The target was the phosphocarrier protein HPr from Bacillaceae, and the starting design was a nanobody (VHH).

Target sequence: MESTEHFSIAQNFSSKKVFQLVSVANQFESNILIELNEKKLNAKSLLSVGMLHGLNGRICVHAEGTDSKTALHELKRICLD

Starting design: EVQLVESGGGLVQPGGSLRLSCAASGFSFTSDDVIGWVRRAPGKGEELVAYILLGSGETWYADSVKGRFTISADISKNTAYLQMNSLRVEDTAVYYCARFNDGGGGGSDLYYWGQGTLVTVSS

Predicted structure:
């Protein structure tokens, strides 16, 4: 099962948010990709998500798996918090 | 030169313990820092193991290591630690330390990643 969400981040991605995003993404079985500026980042990888540190803008999150909808809901909540 | 240096890896039997260190060089840890440990096992993706917010002392652990690993930091020594107890074969990986600081200029180089230290758990 595949789910996709688009949303905008107005404020720069803080270091705490980077860690929170990665930690929450790792709770789900779904494969999760974050797309920013045409780069696809593995949401479960701190090295990858760390590239969002200090950035803002429009992002797209793709999730594929049985828990993909729940995964997107939780990730969106963290990104917009 | 600004860098993080991981150390303390090695070969250990299941049930054993290791203490990893992550030392800052060329800069000092502050209360604005978040320090995390990640690991990469052969044939597996990256896993966030633990992190600590130096300002509040808040910690987080992955379910796979909770109760066995403890993250800590000594700001006066510019060093973070990962105490790994009751080690299992599944803990075999290269362990990396990462640092983030919100007090700097956003996307400029406040995210650091060391060379890694190999932990092998084998009977």
């Amino acid at each position: 099962m595949e789910s996709t969400e688009h949303f905008s981040i107005a404020q720069n991605f803080s270091s705490k948010k980077v860690f929170q995003l990665v930690s929450v993404a790792n709770q789900f079985e779904s494969n999760i990709l974050i797309e920013l500026n045409e780069k696809k980042l593995n949401a479960k990888s701190l090295l990858s998500v760390g590239m969002l540190h200090g950035l803002n803008g429009r992002i797209c999150v793709h999730a594929e798996g049985t828990d993909s909808k729940t995964a997107l809901h939780e990730l969106k909540r963290i990104c917009l918090d | 030169e600004v860098q993080l240096v991981e150390s303390g890896g090695g070969l250990v039997q299941p049930g054993g313990s290791l203490r990893l260190s992550c030392a800052a060089s060329g800069f000092s840890f502050t209360s604005d820092d978040v320090i995390g440990w990640v690991r990469r096992a052969p044939g597996k993706g990256e896993e966030l193991v633990a992190y600590i917010l130096l300002g509040s002392g808040e910690t987080w652990y992955a379910d796979s290591v909770k109760g066995r690993f403890t993250i800590s930091a000594d700001i006066s020594k510019n060093t973070a630690y990962l105490q790994m107890n009751s080690l299992r074969v599944e803990d075999t990986a290269v362990y990396y330390c990462a640092r983030f600081n919100d007090g700097g200029g956003g996307g400029s180089d406040l995210y650091y990643w060391g060379q890694g230290t190999l932990v092998t758990v084998s009977s």

Residues are numbered sequentially along each chain, not by an antibody scheme. All structures and binding effects here were computed, and confirming them would take experiments.

The nanobody sat on a mostly helical face of HPr. From its CDR3 loop, F100 lay against target S15, V18, F19, L46, G50 and H53, D102 hydrogen-bonded to target S15 and H53, and Y111 rested on target L47. Binder V34 in CDR1 and Y51 in CDR2 met target F19, while L53 in CDR2 touched target K16.

The framework also took part. Binder V38 and W113 covered target L46, with W113 reaching L47 too, and binder E46 hydrogen-bonded to target S45 and the backbone of L46 and L47. Binder L48 lay along target F19, V22 and S23, and binder W60 also met S23.

## Variant 1: D102E

The CDR3 edit D102E was predicted to bind more weakly than the starting design. The aspartate had nestled against target S14 and S15, hydrogen-bonding to H53 and to both the side chain and backbone of S15. The glutamate variant could not be placed reliably. Since the charge was unchanged, the extra methylene may have spoiled the geometry of those bonds.

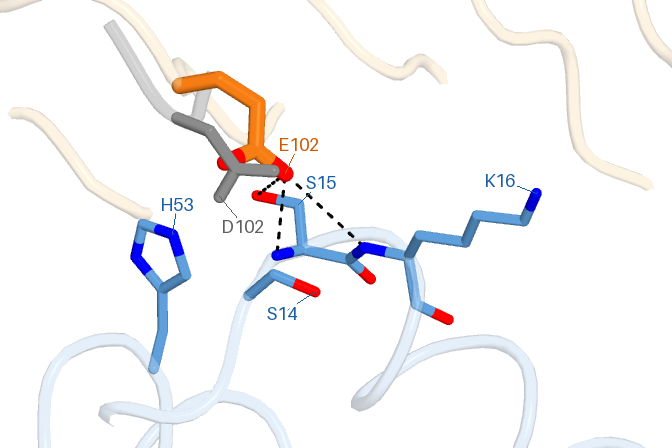
D102E with target S14, S15, K16 and H53; the old side chain is gray, the new one orange and the target residues blue. Here and below, any dashes link polar atoms that lie close in one sampled model; the text counts only contacts that most of the models share.

## Variant 2: Y111F

Y111F, also in CDR3, left predicted binding about the same. Without its hydroxyl, the ring still lay on target L47 and now touched G50, while binder W113 lost its contact with target L46. The gain and loss may have offset each other, and the starting design remained the current lead.

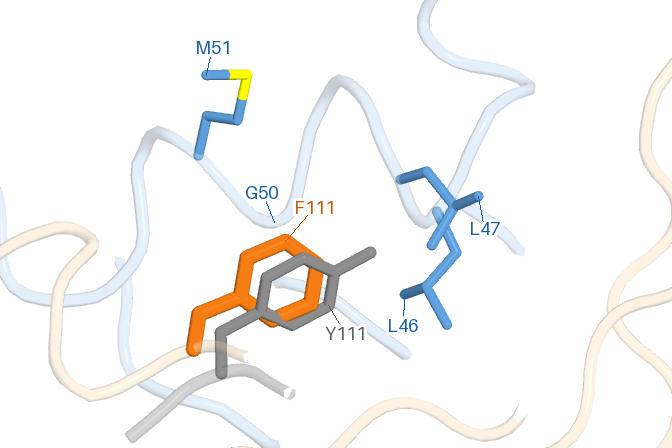
Y111F with target L46, L47, G50 and M51.

## Variant 3: I35N

With I35N in CDR1, the nanobody was about as likely to bind, by the model. Both isoleucine and asparagine only grazed target F19. New contacts appeared between binder V34 and target K16 and between binder E46 and target L46, but they brought no clear advantage, and the edit was not kept.

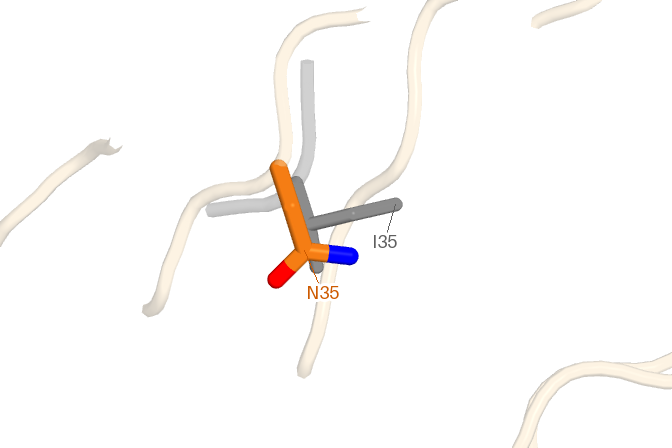
I35N, with no target residue near enough to draw.

## Variant 4: A98L

A98L, at the base of CDR3, was predicted neither to stabilize nor to destabilize the complex. Alanine had scarcely reached target F19 and L46, whereas leucine settled against L46. Binder W113 lost its contact with that same residue, so one hydrophobic contact seemed to replace another. The current lead kept alanine.

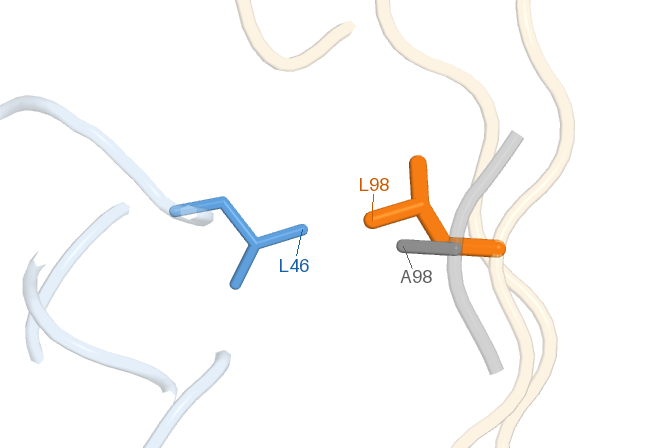
A98L beside target L46.

## Variant 5: F100R

F100R made the nanobody less likely to bind, by the model. The CDR3 phenylalanine had spanned target S15, V18, F19, L46, G50 and H53, and with arginine no dependable binding arrangement emerged. A likely reason was the cost of burying a long, charged side chain against this largely nonpolar patch.

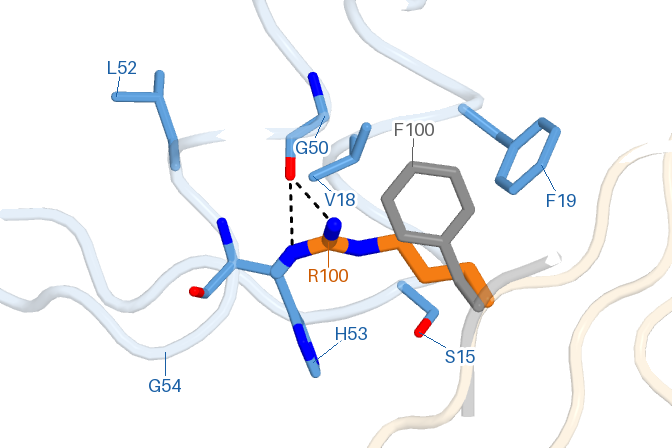
F100R with target S15, V18, F19, G50, L52, H53 and G54.

## Variant 6: G107L

The G107L variant was predicted to bind about as tightly as the current lead and was set aside. This CDR3 glycine had brushed target H53 and G54. Leucine made no lasting contact with HPr, so its added hydrophobic surface apparently found no partner.

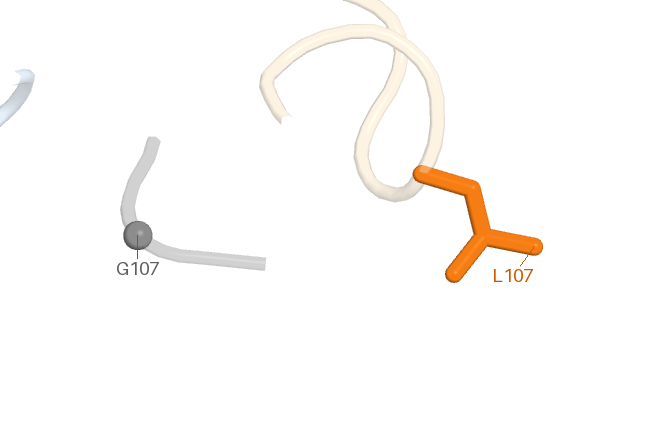
G107L, with the old binder overlaid on the new pose and no target residue close enough to draw.

## Variant 7: F100N

F100N was predicted to destabilize the complex. The ring's broad contact around target V18, F19 and L46 gave way to a pose too uncertain to interpret. Asparagine is neutral and much shorter than arginine, so the two results together suggested that this site disfavored polar groups.

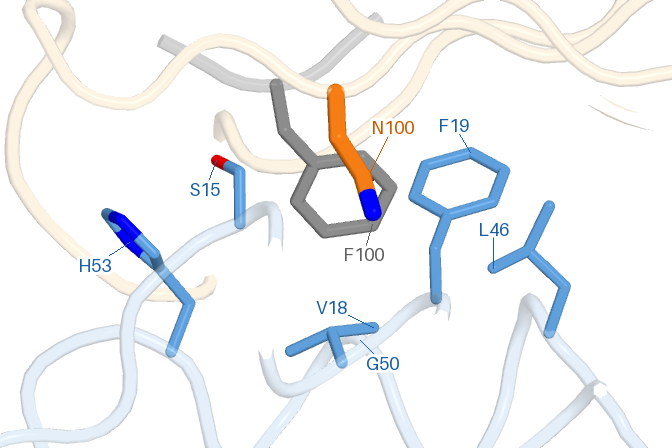
F100N with target S15, V18, F19, L46, G50 and H53.

## Variant 8: V34I

V34I in CDR1 made little difference to predicted binding. Valine had touched target F19, and the slightly larger isoleucine reached S15 and K16 as well. There appeared to be room for the extra carbon but no reward for it, and valine stayed.

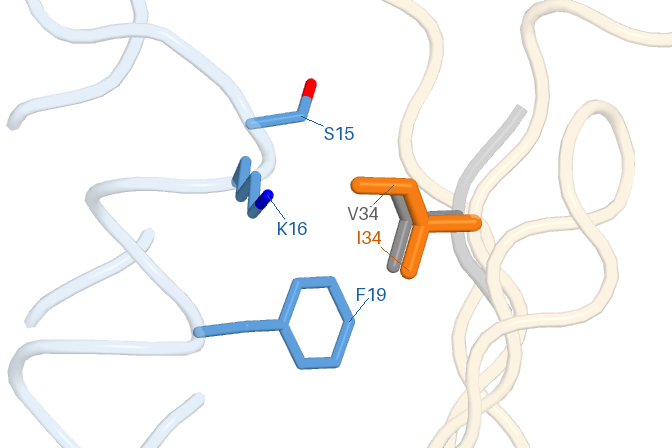
V34I with target S15, K16 and F19.

## Variant 9: S31G

By the model, S31G left the nanobody no more or less likely to bind. Neither serine nor glycine at this CDR1 position held a consistent contact with HPr, which fitted the neutral result. The edit was not carried forward.

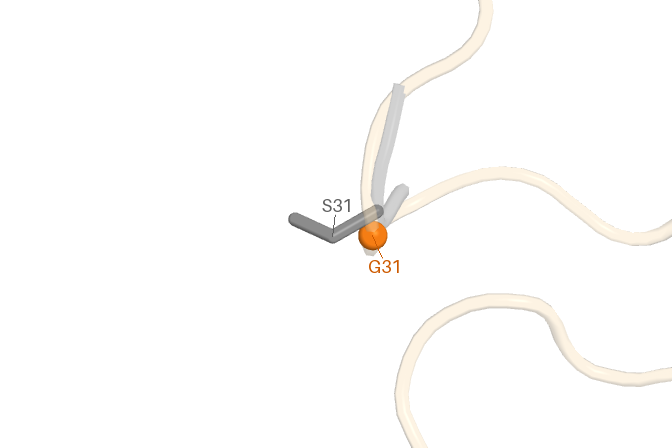
S31G, with no target residue within drawing range.

## Variant 10: G106N

Predicted binding was essentially unchanged by G106N. The CDR3 glycine had skimmed target H53 and G54, and asparagine found no steady partner for its amide. Like neighboring position 107, this site seemed peripheral to the interface, and the current lead stood.

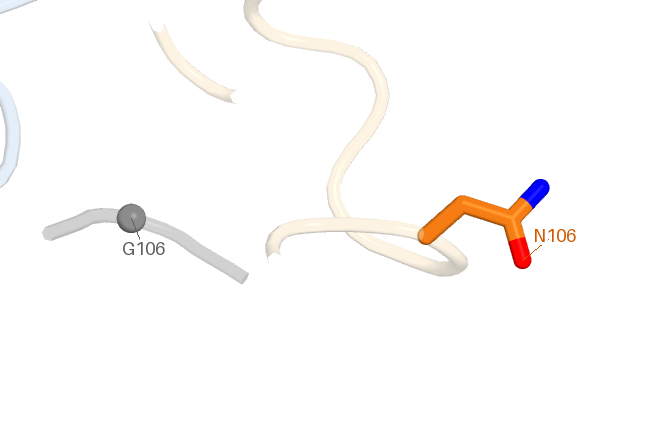
G106N, with the old binder superposed on the new pose and no target residue near enough to show.

## Variant 11: L53E

L53E in CDR2 was predicted to leave the complex about as stable as before. Glutamate preserved leucine's contact with target K16 and added a salt bridge to it, while binder E46 gained a contact with target L46. Surface ion pairs often barely repay the cost of shedding water, which may explain the result. The edit was dropped.

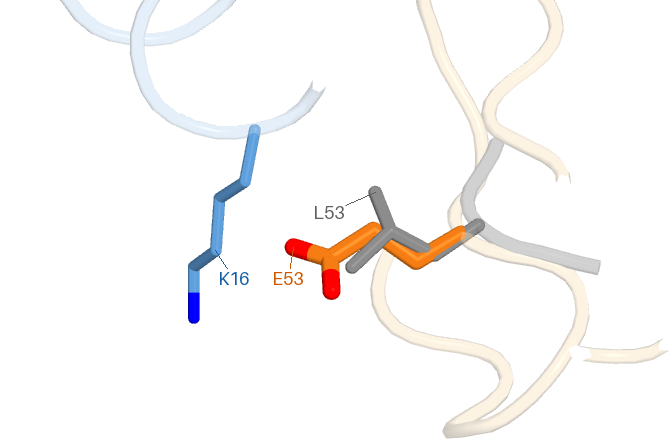
L53E beside target K16.

## Variant 12: D102Y

With D102Y, the nanobody was predicted to bind more weakly. Aspartate had formed a compact set of hydrogen bonds with target S15 and H53, whereas the tyrosine variant gave no trustworthy pose. A bulky, neutral ring probably could not stand in for the short carboxylate.

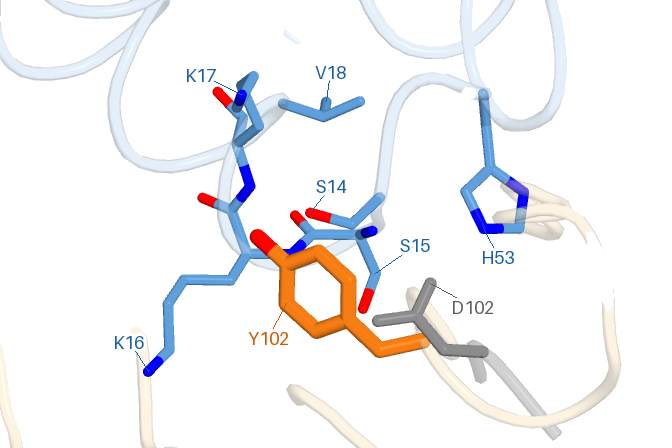
D102Y laid onto the earlier design's pose, with target S14, S15, K16, K17, V18 and H53.

## Variant 13: L110G

L110G in CDR3 was predicted to bind more tightly and became the current lead. Leucine and glycine each made only glancing contact with target H53, so the contacts did not explain the gain. Glycine allows backbone angles that other residues resist, and it may have let the loop settle more comfortably.

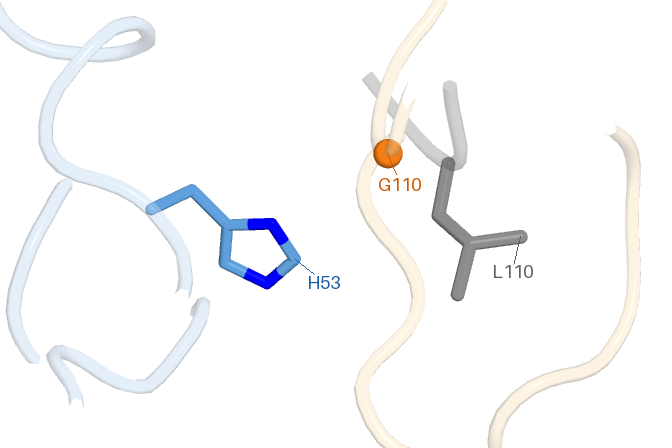
L110G near target H53.

## Variant 14: D102E

D102E, now on the L110G background, was predicted to destabilize the complex severely. Aspartate still bonded to target S15 and H53 in the current lead, and glutamate again left the binder without a reliable placement. Losses on both backgrounds strengthened the inference that side-chain length mattered here and that charge alone was insufficient.

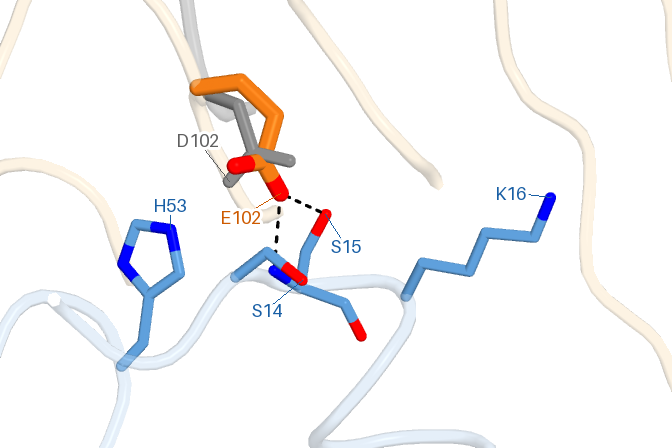
D102E with target S14, S15, K16 and H53.

## Variant 15: F100A

F100A made the nanobody far more likely to bind, by the model, and joined L110G in the current lead. Of the phenylalanine's contacts with target S15, V18, F19, L46, G50 and H53, alanine retained only S15. Binder Y111 shifted its hydrogen bond from the backbone of target L47 to that of L46. Binder L48 lost contact with target F19, and a salt bridge between binder E58 and target K16 disappeared.

These changes, mostly losses, did not by themselves account for so large a gain. The ring may have crowded the interface, and its removal may have let CDR3 reseat. Unlike arginine and asparagine, which were tested before L110G, alanine brought no polar group to the patch.

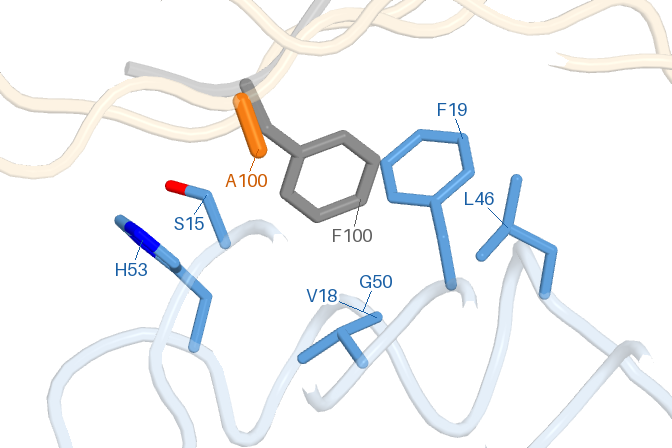
F100A with target S15, V18, F19, L46, G50 and H53.

## Variant 16: Y111F

Y111F, added to L110G+F100A, was predicted to stabilize the complex and was carried forward. Tyrosine had touched target G50 and H53 and hydrogen-bonded to the backbone of L46. Phenylalanine gave up that bond but spread across target F19, L46, L47, G50 and H53.

Much of this surface had once been covered by binder F100. That offered a plausible reason why the same edit had been neutral in variant 2: the nonpolar ring could use the patch only after position 100 had vacated it.

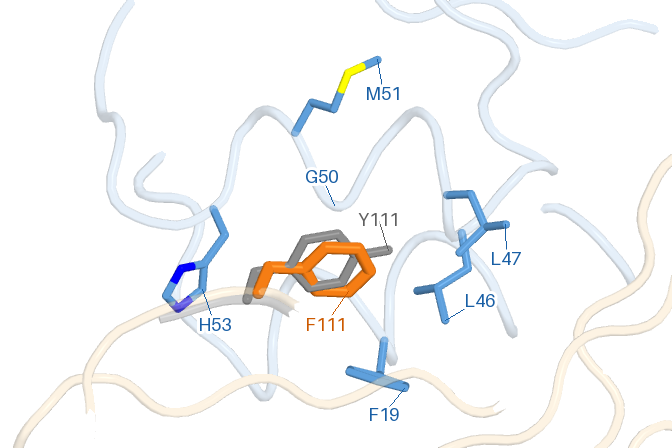
Y111F with target F19, L46, L47, G50, M51 and H53.

## Variant 17: N101Y

The CDR3 variant N101Y was predicted to bind more weakly than the current lead. Both residues hydrogen-bonded through their own backbone to target S15 and H53, and binder L48 even regained contact with target F19. The contacts left the loss unexplained, although a large ring might have strained the loop between A100 and D102.

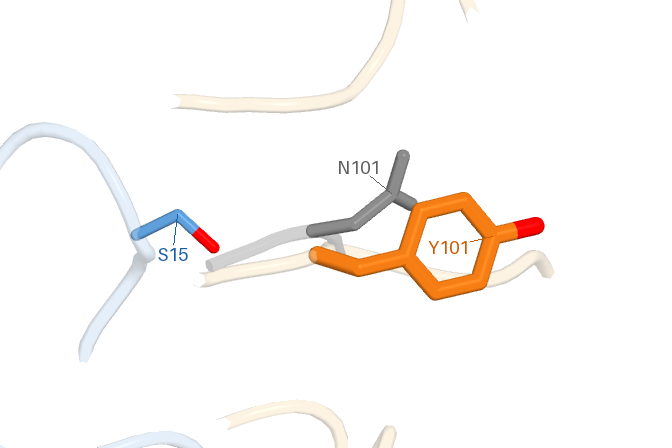
N101Y beside target S15.

## Variant 18: G110L

G110L, which restored the original leucine, left the nanobody much less likely to bind, by the model. Position 110 still hardly touched target H53, but neighboring binder F111 lost its contact with that histidine. The salt bridge from binder E58 to target K16 returned without rescuing the variant. Glycine therefore seemed to act indirectly, perhaps by helping the loop position F111.

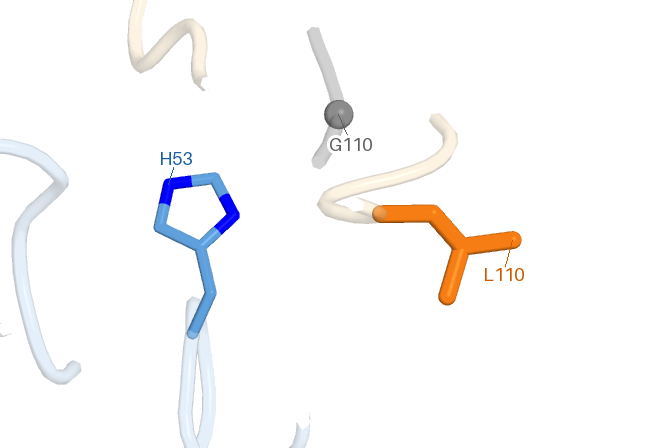
G110L near target H53.

## Variant 19: G110E

G110E was predicted to destabilize the complex, so the current lead kept glycine. Where glycine had only brushed target H53, glutamate formed a hydrogen bond to it through the binder backbone. With both a hydrophobic and a charged residue faring worse, the position appeared to favor glycine's small size or flexibility.

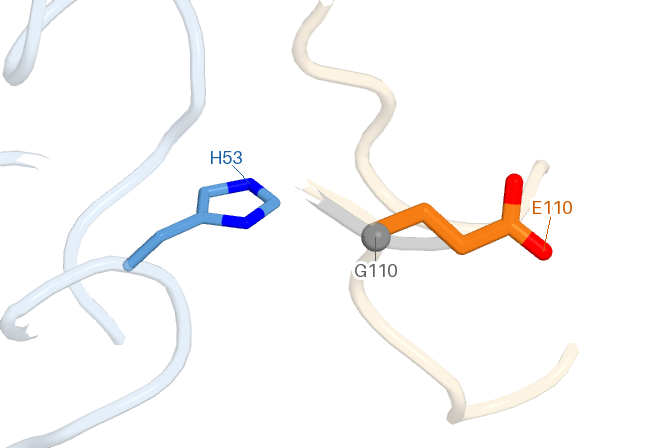
G110E near target H53.

## The final design and what the predictions favored

The best design overall was F100A+L110G+Y111F. It was predicted to bind far more tightly than the starting design, and its interface was modelled with confidence.

Final design: EVQLVESGGGLVQPGGSLRLSCAASGFSFTSDDVIGWVRRAPGKGEELVAYILLGSGETWYADSVKGRFTISADISKNTAYLQMNSLRVEDTAVYYCARANDGGGGGSDGFYWGQGTLVTVSS

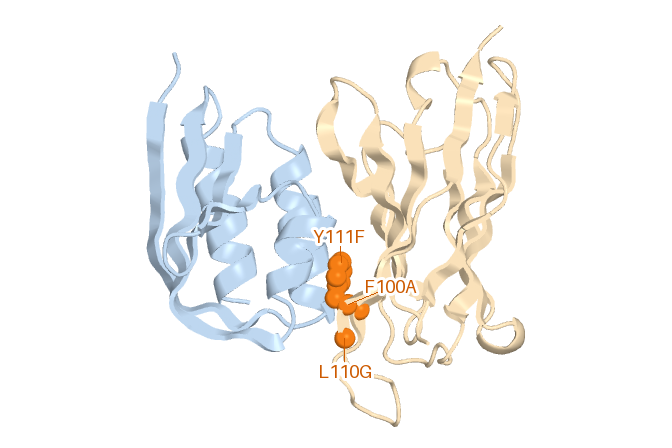
The whole final complex, with the target in pale blue, the binder in pale orange and the side chains that differ from the start as orange spheres.

The predictions favored a CDR3 that paired a precise polar anchor with a well-placed nonpolar ring. The anchor was a short carboxylate, binder D102, bonded to target S15 and H53 alongside the backbone of binder N101. The ring was binder F111, lying across target F19, L46, L47, G50 and H53. It was favored once position 100 held a small nonpolar residue and position 110 held glycine, which probably supplied room and flexibility.

Around this core, binder V34 and Y51 covered target F19, binder V38 and W113 met target L46 and L47 respectively, and binder L48 and W60 rested by target S23. Binder E46 bonded to target S45 and the adjoining backbone. Of these binder positions only 34 was varied, so the preferences of the others remained untested.

The predictions argued against glutamate or tyrosine at binder position 102, polar or charged residues at 100, tyrosine at 101, and leucine or glutamate at 110. Extra contacts from positions 34 and 98, a salt bridge to target K16, and edits at 31, 35, 106 and 107 brought no clear benefit. In the model, this face of HPr rewarded the fit of CDR3 more than the simple addition of contacts.